Interviewer: How does a nanobody grip a surface that mixes greasy side chains, charges and exposed backbone? That is the problem posed by this site on Csx16, a CRISPR-associated protein from Pseudomonadota.

The target is: MTIWFVSRHAGAIAWAKARGLPIDRWVTHLDVALIQTGDTVIGTLPVHLAGQVCDCGAGFYFLSLDVPEHWRGQELTTEQMQQVSCSLRRYQITPMHDAPGWPSS

The starting nanobody is: QVQLAESGGGLVQPGGSLRLSCSASGGGQDVVLAGWYRQAPGKQRELVASILDEELGWTNYADSVKGRFTISRDNVEKRVYLEMNNLKPEDTAVYYCNAVEPSRDYWGQGTQVTVSS

In silico complex, binder last:
Amino acid sequence: MTIWFVSRHAGAIAWAKARGLPIDRWVTHLDVALIQTGDTVIGTLPVHLAGQVCDCGAGFYFLSLDVPEHWRGQELTTEQMQQVSCSLRRYQITPMHDAPGWPSS
Amino acid sequence: QVQLAESGGGLVQPGGSLRLSCSASGGGQDVVLAGWYRQAPGKQRELVASILDEELGWTNYADSVKGRFTISRDNVEKRVYLEMNNLKPEDTAVYYCNAVEPSRDYWGQGTQVTVSS
């Protein structure tokens, strides 16, 4: 079982390292074909890819970082990254199918 | 408002053990990532251990504490623990807990751990 971190944002990667997330694989773009049941994906994805991750039986955690405006565009120190407000939220994302009207869950 | 409180610090001789506890009041129910950090005088705060999600239970440790320290969670009591064994003088620091939840993260005020003969 693999923990993936997916982000294009260097600040998010620095945050994950500074907070000691137990990441096995770091990617800027996720190839969902590599995701297996029981994997975990942390970071940001287009909603349709997050749905495919969930369909594989993997967990998806959305990372939110509140980087102060005056720090944006800078390479932040470990101390600064530890001070950035953050949250992680697990989502279950399920696409709606083509049936007339929305299918019941 | 959520407040984190660390407890279990104190003075201990080299080779001794302590168990730190971190608890939340005021709404800290859904901790996703918890961590223990420490800061010795004149040094930057460093990660000691982290634990991701209660169901996954995946942990990470600083190299300096691997095999001696264990992070764990109690899902019922909503507590995070750090069991520290075979303590060394270089483990002397203020220890802080951090809890990352769906809406934001929180830091405790710290508990002093002193390892000295």
């Amino acid at each position: 079982m693999t923990i993936w971190f997916v982000s294009r944002h260097a600040g998010a990667i620095a945050w994950a390292k500074a907070r000691g997330l137990p990441i096995d694989r770091w990617v800027t773009h996720l190839d969902v074909a590599l995701i297996q049941t029981g994997d975990t994906v942390i970071g940001t994805l287009p909603v349709h890819l997050a749905g495919q991750v969930c369909d594989c039986g993997a967990g998806f955690y959305f990372l939110s970082l509140d980087v102060p405006e005056h720090w944006r565009g800078q390479e932040l120190t470990t101390e600064q990254m530890q001070q950035v407000s953050c949250s992680l939220r697990r989502y279950q994302i399920t696409p709606m199918h083509d049936a007339p009207g929305w299918p019941s869950s | 408002q959520v407040q984190l409180a660390e407890s279990g610090g104190g003075l201990v001789q080299p080779g001794g053990s302590l168990r730190l506890s971190c608890s939340a009041s005021g709404g800290g129910q859904d901790v996703v990532l918890a961590g223990w950090y420490r800061q010795a005088p004149g040094k930057q705060r460093e990660l000691v251990a982290s634990i991701l999600d209660e169901e996954l239970g995946w942990t990470n440790y600083a190299d300096s504490v691997k095999g001696r320290f264990t992070i764990s969670r109690d899902n019922v009591e909503k507590r995070v623990y750090l069991e520290m064994n075979n303590l060394k003088p270089e483990d002397t620091a203020v220890y802080y807990c951090n809890a990352v939840e769906p809406s934001r993260d929180y830091w405790g005020q710290g508990t002093q751990v002193t390892v000295s003969s």

Designer: It needs both a close fit and well-placed polar partners. All structures and outcomes here are computed, and none is measured. Numbering runs sequentially along each chain, without an antibody scheme. Edited residues are the binder's, and each mutant is built on and compared with the running best.

Interviewer: Take Glu101Asp, in CDR3. The glutamate pairs backbone to backbone with target Leu88.

Designer: Predicted affinity increases, so the edit is carried forward. Aspartate keeps that hydrogen bond. The contacts don't explain the gain, though a shorter side chain may suit the loop.

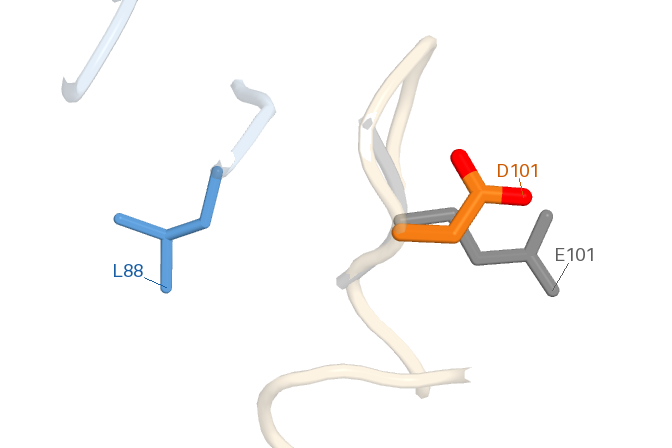
Glu101Asp beside target Leu88, with the old side chain gray, the new one orange and the target's residues blue. The close-ups each come from a single predicted structure, whose polar contacts are dashed; the discussion ignores those that don't recur across predictions.

Interviewer: What about Asp105Ile? This CDR3 aspartate forms a salt bridge with target Arg19 and hydrogen-bonds to the backbone of target Cys86.

Designer: The mutant is far less likely to bind, by the model, and has no reliable pose. Isoleucine cannot balance the arginine's charge, which probably removes an anchor.

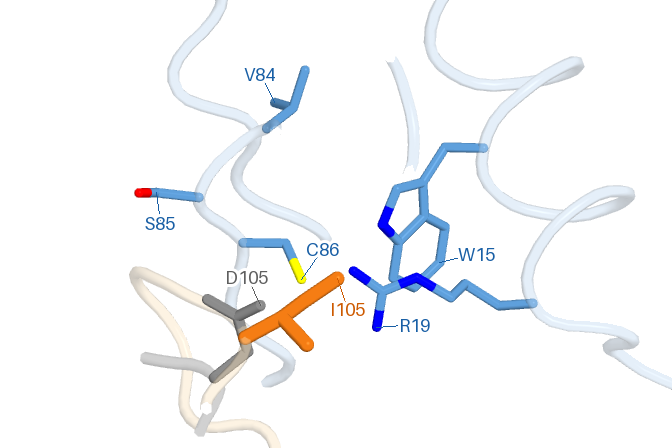
Asp105Ile laid onto the earlier pose, near target Trp15, Arg19 and Cys86.

Interviewer: And Leu33Thr+Arg104Lys? Leu33, in CDR1, rests against target Trp15, Leu21 and Leu88, while Arg104, in CDR3, grazes target Cys86 and Ser87.

Designer: The pair is computed to be strongly unfavorable, with no dependable placement. Threonine offers less nonpolar surface, but either edit could be responsible.

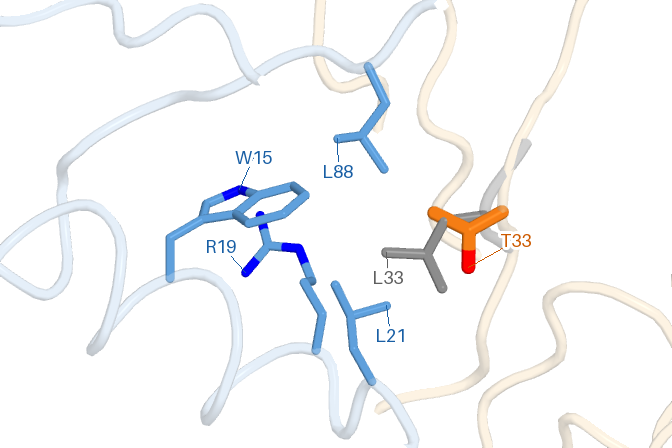
Leu33Thr near target Trp15, Arg19, Leu21 and Leu88.

Interviewer: How does Val100Pro+Arg104Leu fare? Val100 lies along the target strand from Cys86 to Leu88, which Arg104 only brushes.

Designer: Predicted affinity decreases sharply, and the pose becomes uncertain. Proline might distort CDR3 where it meets the strand, though the leucine's share is unknown.

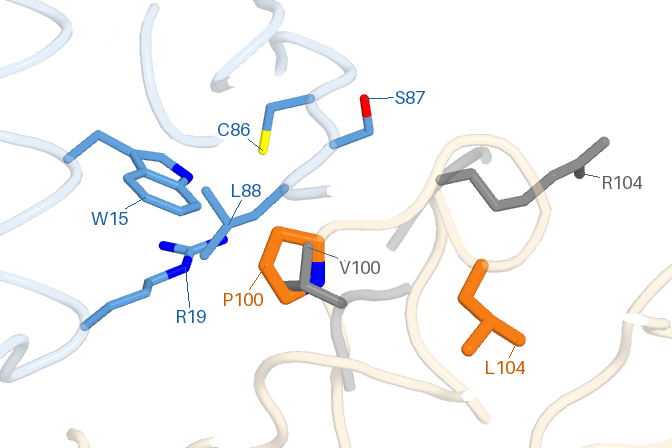
Val100Pro+Arg104Leu near target Trp15, Arg19 and Cys86 through Leu88.

Interviewer: Consider Pro102Asp, where the CDR3 proline leans on target Arg89.

Designer: It is inferior by the score. Aspartate gains a salt bridge with that arginine and a backbone hydrogen bond to target Ser87, but proline's rigidity may be worth more.

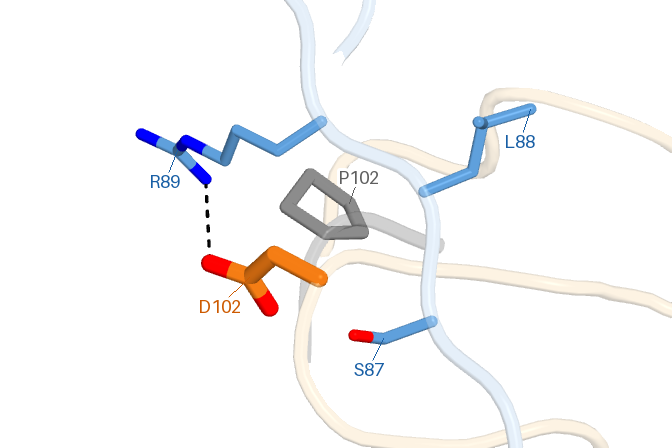
Pro102Asp beside target Ser87, Leu88 and Arg89.

Interviewer: What of Leu52Phe+Asn98Val? Leu52, in CDR2, skims target Ile3, Leu21, Pro22 and Ile42. Asn98, in CDR3, hydrogen-bonds to target Arg19.

Designer: The modelled interaction gets much weaker, leaving no trustworthy pose. Valine's side chain cannot make that bond, but the edits aren't separated here.

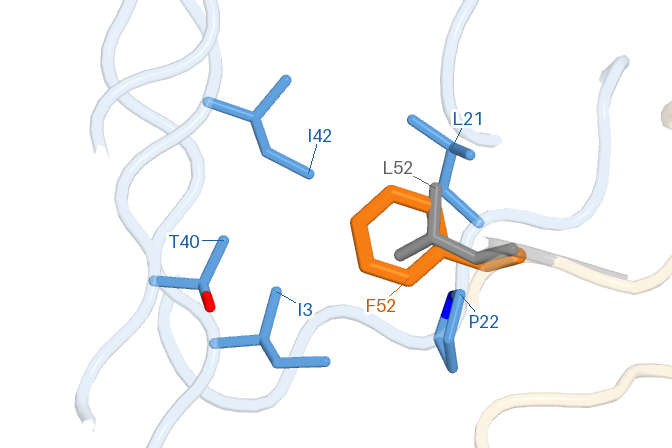
Leu52Phe laid onto the earlier pose, near target Ile3, Leu21, Pro22 and Ile42.

Interviewer: And Trp58Leu+Asn98Gln? The CDR2 tryptophan covers target Ile3 and Pro22, and Asn98 still bonds to target Arg19.

Designer: This mutant is far inferior by the score, and its placement is unresolved. Leucine may cover too little, or glutamine may overshoot the arginine.

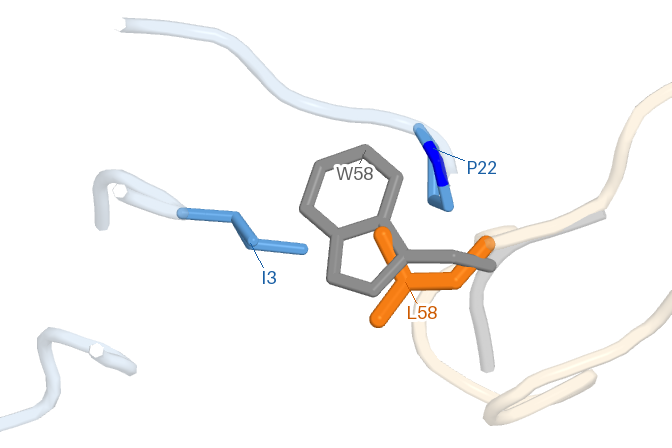
Trp58Leu laid onto the earlier pose, beside target Ile3 and Pro22.

Interviewer: Take Asp53Trp+Asp101Trp. Asp53, in CDR2, hydrogen-bonds to target Tyr61, and Asp101 pairs with the backbone of target Leu88.

Designer: Predicted affinity decreases. Trp53 finds no lasting contact, and Trp101 merely brushes target Ser87 and Leu88. The extra bulk apparently fails to repay the lost hydrogen bonds.

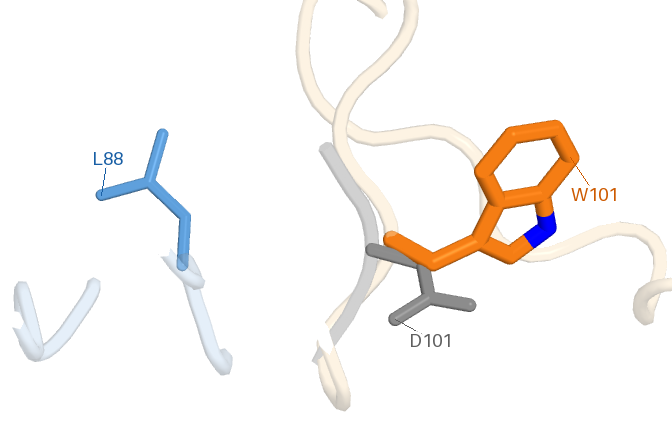
Asp101Trp beside target Leu88.

Interviewer: What does Arg104Gly do, given the arginine's faint contact with target Cys86 and Ser87?

Designer: The modelled interaction gets stronger, and this becomes the running best. Glycine makes just as little contact, but binder Val100 and Asp105 now reach target Trp15, while Asp105 gives up its hydrogen bonds to target Cys86. Added flexibility may let CDR3 resettle.

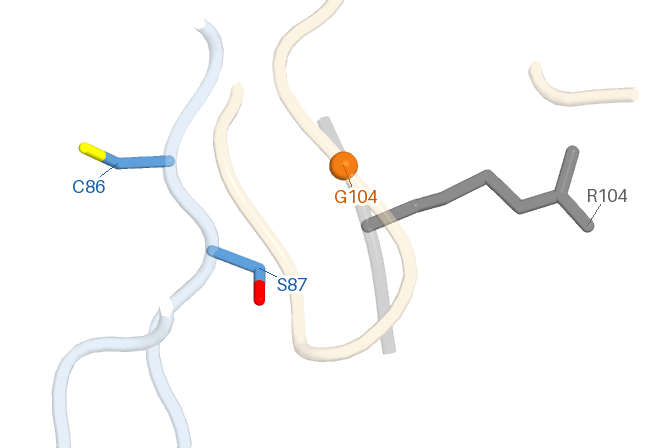
Arg104Gly beside target Cys86 and Ser87.

Interviewer: And Pro102Ile+Gly104Tyr? The proline meets target Arg89 and bonds through its backbone to target Ser87, which the glycine grazes.

Designer: The mutant is much less likely to bind, by the model. Ile102 loses the Ser87 bond, Tyr104 only skims the strand, and binder Val100 and Asp105 lose target Trp15. Together the edits probably upset the loop's shape.

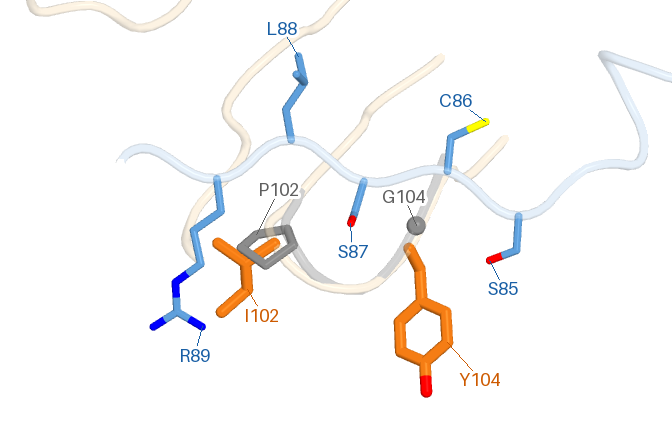
Pro102Ile+Gly104Tyr along target Ser85 through Arg89.

Interviewer: How about Leu52Phe+Ser103Tyr? Leu52 now lightly touches target Ile42, and Ser103, in CDR3, does the same with target Ser87.

Designer: The pair is computed to be favorable, and both edits are kept. Phe52 nestles against target Leu21, Tyr61 and Leu88, and Tyr103 hydrogen-bonds to target Arg89. Either larger residue may help by closing a gap. This also casts suspicion on Asn98Val in the earlier pairing, although the background differs.

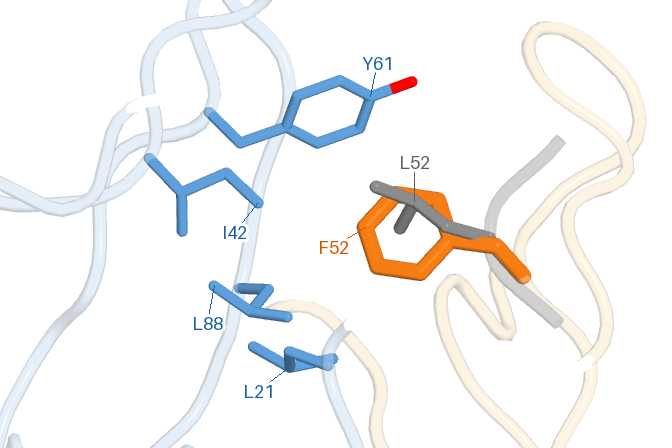
Leu52Phe among target Leu21, Ile42, Tyr61 and Leu88.

Interviewer: What about Asp101Glu+Asp105Pro? Asp101 pairs with target Leu88, while Asp105 holds target Trp15 and Arg19.

Designer: Predicted affinity decreases steeply. Pro105 sits against target Gln83, without the hydrogen bond or salt bridge, and Glu101 loses its backbone pairing. Both losses plausibly contribute.

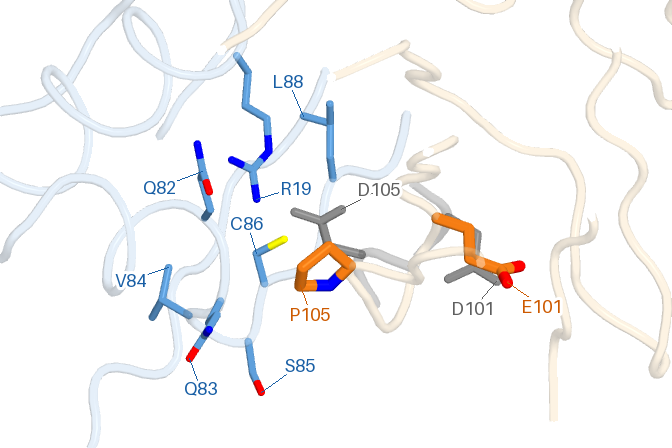
Asp101Glu+Asp105Pro near target Arg19, Gln83, Cys86 and Leu88.

Interviewer: And Val100Ile+Asp101Glu? The valine contacts target Trp15, Ser87 and Leu88, next to Asp101's backbone bond.

Designer: It is far inferior by the score. Ile100 adds target Cys86, but Glu101 again loses the Leu88 bond, and binder Asp105 loses its bond to target Trp15. This stretch may have little room for longer side chains.

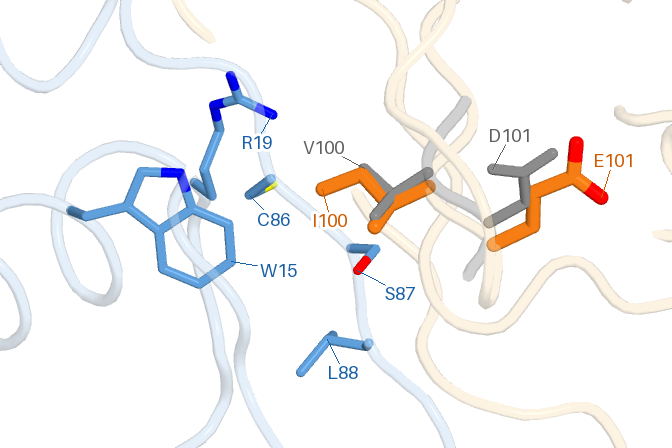
Val100Ile+Asp101Glu near target Trp15 and Cys86 through Leu88.

Interviewer: Consider Phe52His+Asp53Lys. Phe52 lies against target Leu21, Tyr61 and Leu88, and Asp53 hydrogen-bonds to that tyrosine.

Designer: The modelled interaction gets far weaker. His52 retains only Tyr61, and Lys53 has no stable partner. The more polar ring probably suits the leucines poorly, and the lost hydrogen bond may add to the cost.

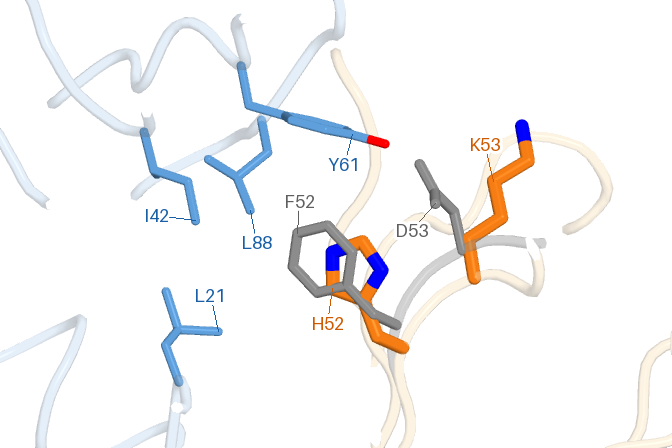
Phe52His+Asp53Lys near target Leu21, Ile42, Tyr61 and Leu88.

Interviewer: What does Pro102Ile do alone? The proline still engages target Ser87 and Arg89.

Designer: It is computed to be unfavorable. Isoleucine keeps both contacts and adds backbone pairing with target Leu88, but binder Asn98 and Tyr103 lose their hydrogen bonds to target Arg19 and Arg89, respectively. Proline may help position its neighbors.

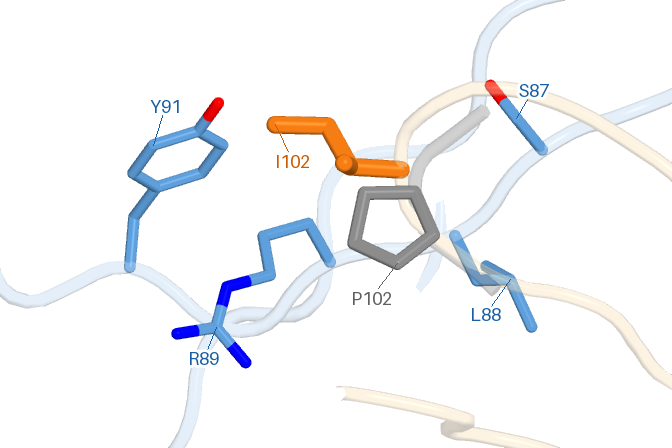
Pro102Ile near target Ser87, Leu88, Arg89 and Tyr91.

Interviewer: And Leu33Asn+Trp58Arg? Leu33 now touches target Arg19 and Leu21, while Trp58 covers target Ile3, Pro22 and Thr40.

Designer: This mutant is more likely to bind, by the model, and becomes the running best. Asn33 hydrogen-bonds to the backbone of Arg19 and still meets Leu21. Arg58 stays against Ile3 and Pro22 and adds a salt bridge with target Asp24. Each seems to keep useful packing while gaining a polar partner, so neither gets sole credit.

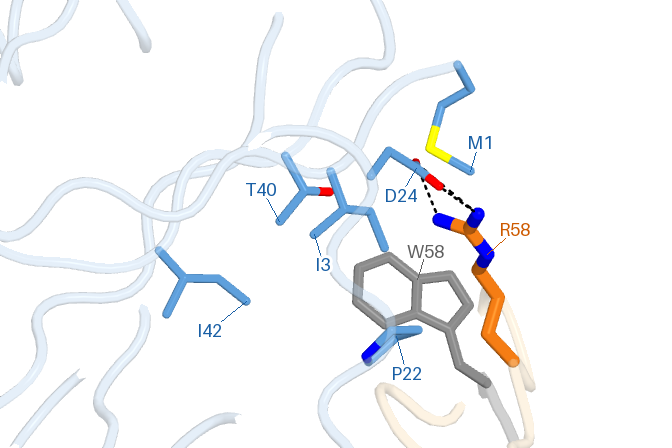
Trp58Arg near target Ile3, Pro22, Asp24 and Thr40.

Interviewer: What about Gly28Leu+Ala34Ser, at CDR1 positions with no persistent target contact?

Designer: Predicted affinity is essentially unchanged, and the running best stands. The new residues don't engage the target either, which is probably why.

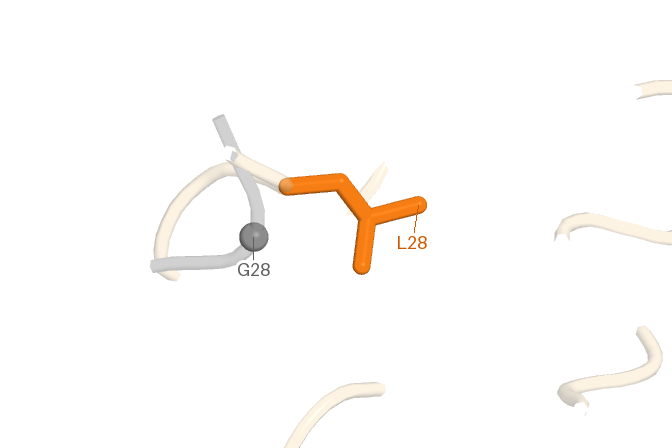
Gly28Leu, with no target residue near enough to be drawn.

Interviewer: And Glu54Leu+Gly57Pro? Neither CDR2 residue has a regular partner on the target.

Designer: The pair is computed to be highly unfavorable. Leu54 reaches target Thr40, Ile42 and Tyr61, bonding to the tyrosine through its backbone, but binder Asp53 loses its own bond there. Pro57 stays out of contact and may strain the loop.

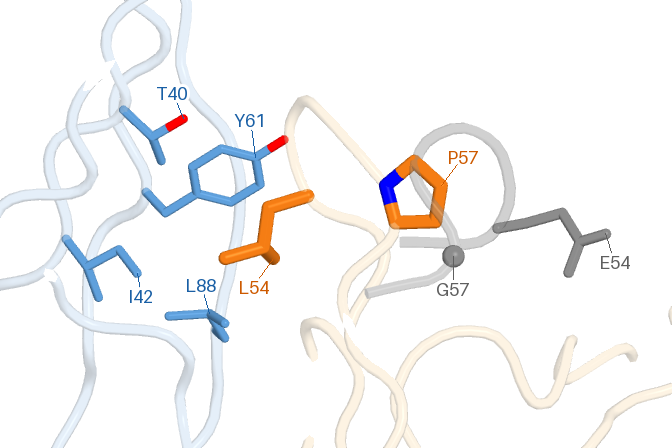
Glu54Leu+Gly57Pro, with the old binder laid onto the new pose, near target Thr40, Ile42 and Tyr61.

Interviewer: How does Pro102Tyr fare, replacing the proline beside target Ser87 and Arg89?

Designer: The modelled interaction gets weaker. Tyrosine trades the Ser87 bond for backbone pairing with target Leu88, and binder Tyr103 loses its bond to Arg89. Once more, proline's constraint seems to matter.

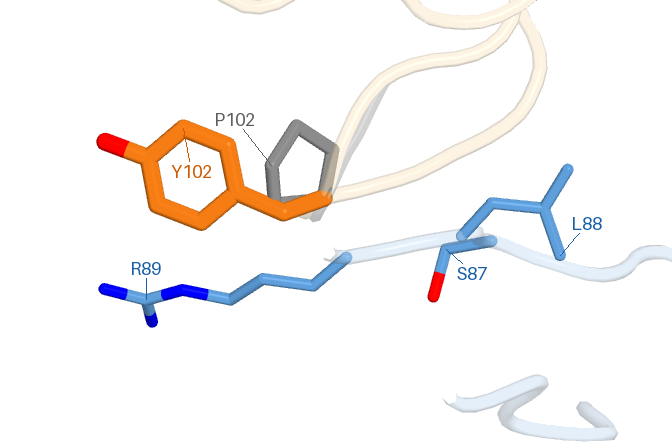
Pro102Tyr beside target Ser87, Leu88 and Arg89.

Interviewer: Which design is best overall?

Designer: The one carrying Leu33Asn+Leu52Phe+Trp58Arg+Glu101Asp+Ser103Tyr+Arg104Gly. It is far superior to the start by the score, and its interface is predicted with confidence.

Its sequence is: QVQLAESGGGLVQPGGSLRLSCSASGGGQDVVNAGWYRQAPGKQRELVASIFDEELGRTNYADSVKGRFTISRDNVEKRVYLEMNNLKPEDTAVYYCNAVDPYGDYWGQGTQVTVSS

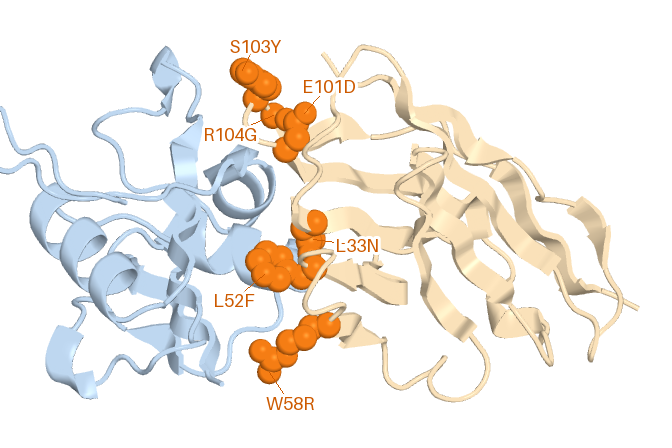
The whole final complex, with the target pale blue, the binder pale orange and side chains that differ from the start as orange spheres.

Interviewer: So what does this target want from a binder?

Designer: The predictions favor a compact CDR3 along target Ser87 to Arg89: valine at 100, aspartate at 101, proline at 102 and glycine at 104. An aspartate at 105 serves target Trp15 and Arg19.

They also favor phenylalanine at 52 against the nonpolar patch around target Leu21, and aspartate at 53 for target Tyr61. Polar groups suit places where a partner is in reach: Asn33 for the backbone of target Arg19, Arg58 for target Asp24 and Tyr103 for target Arg89. Support for these positions comes from paired edits, so their separate contributions are uncertain.

The predictions argue against replacing Pro102 or removing the charge at 105. With less certainty, they discourage lengthening residue 101, changing Asn98 or adding prolines to the loops. A new contact can come with lower predicted affinity when neighboring bonds are lost.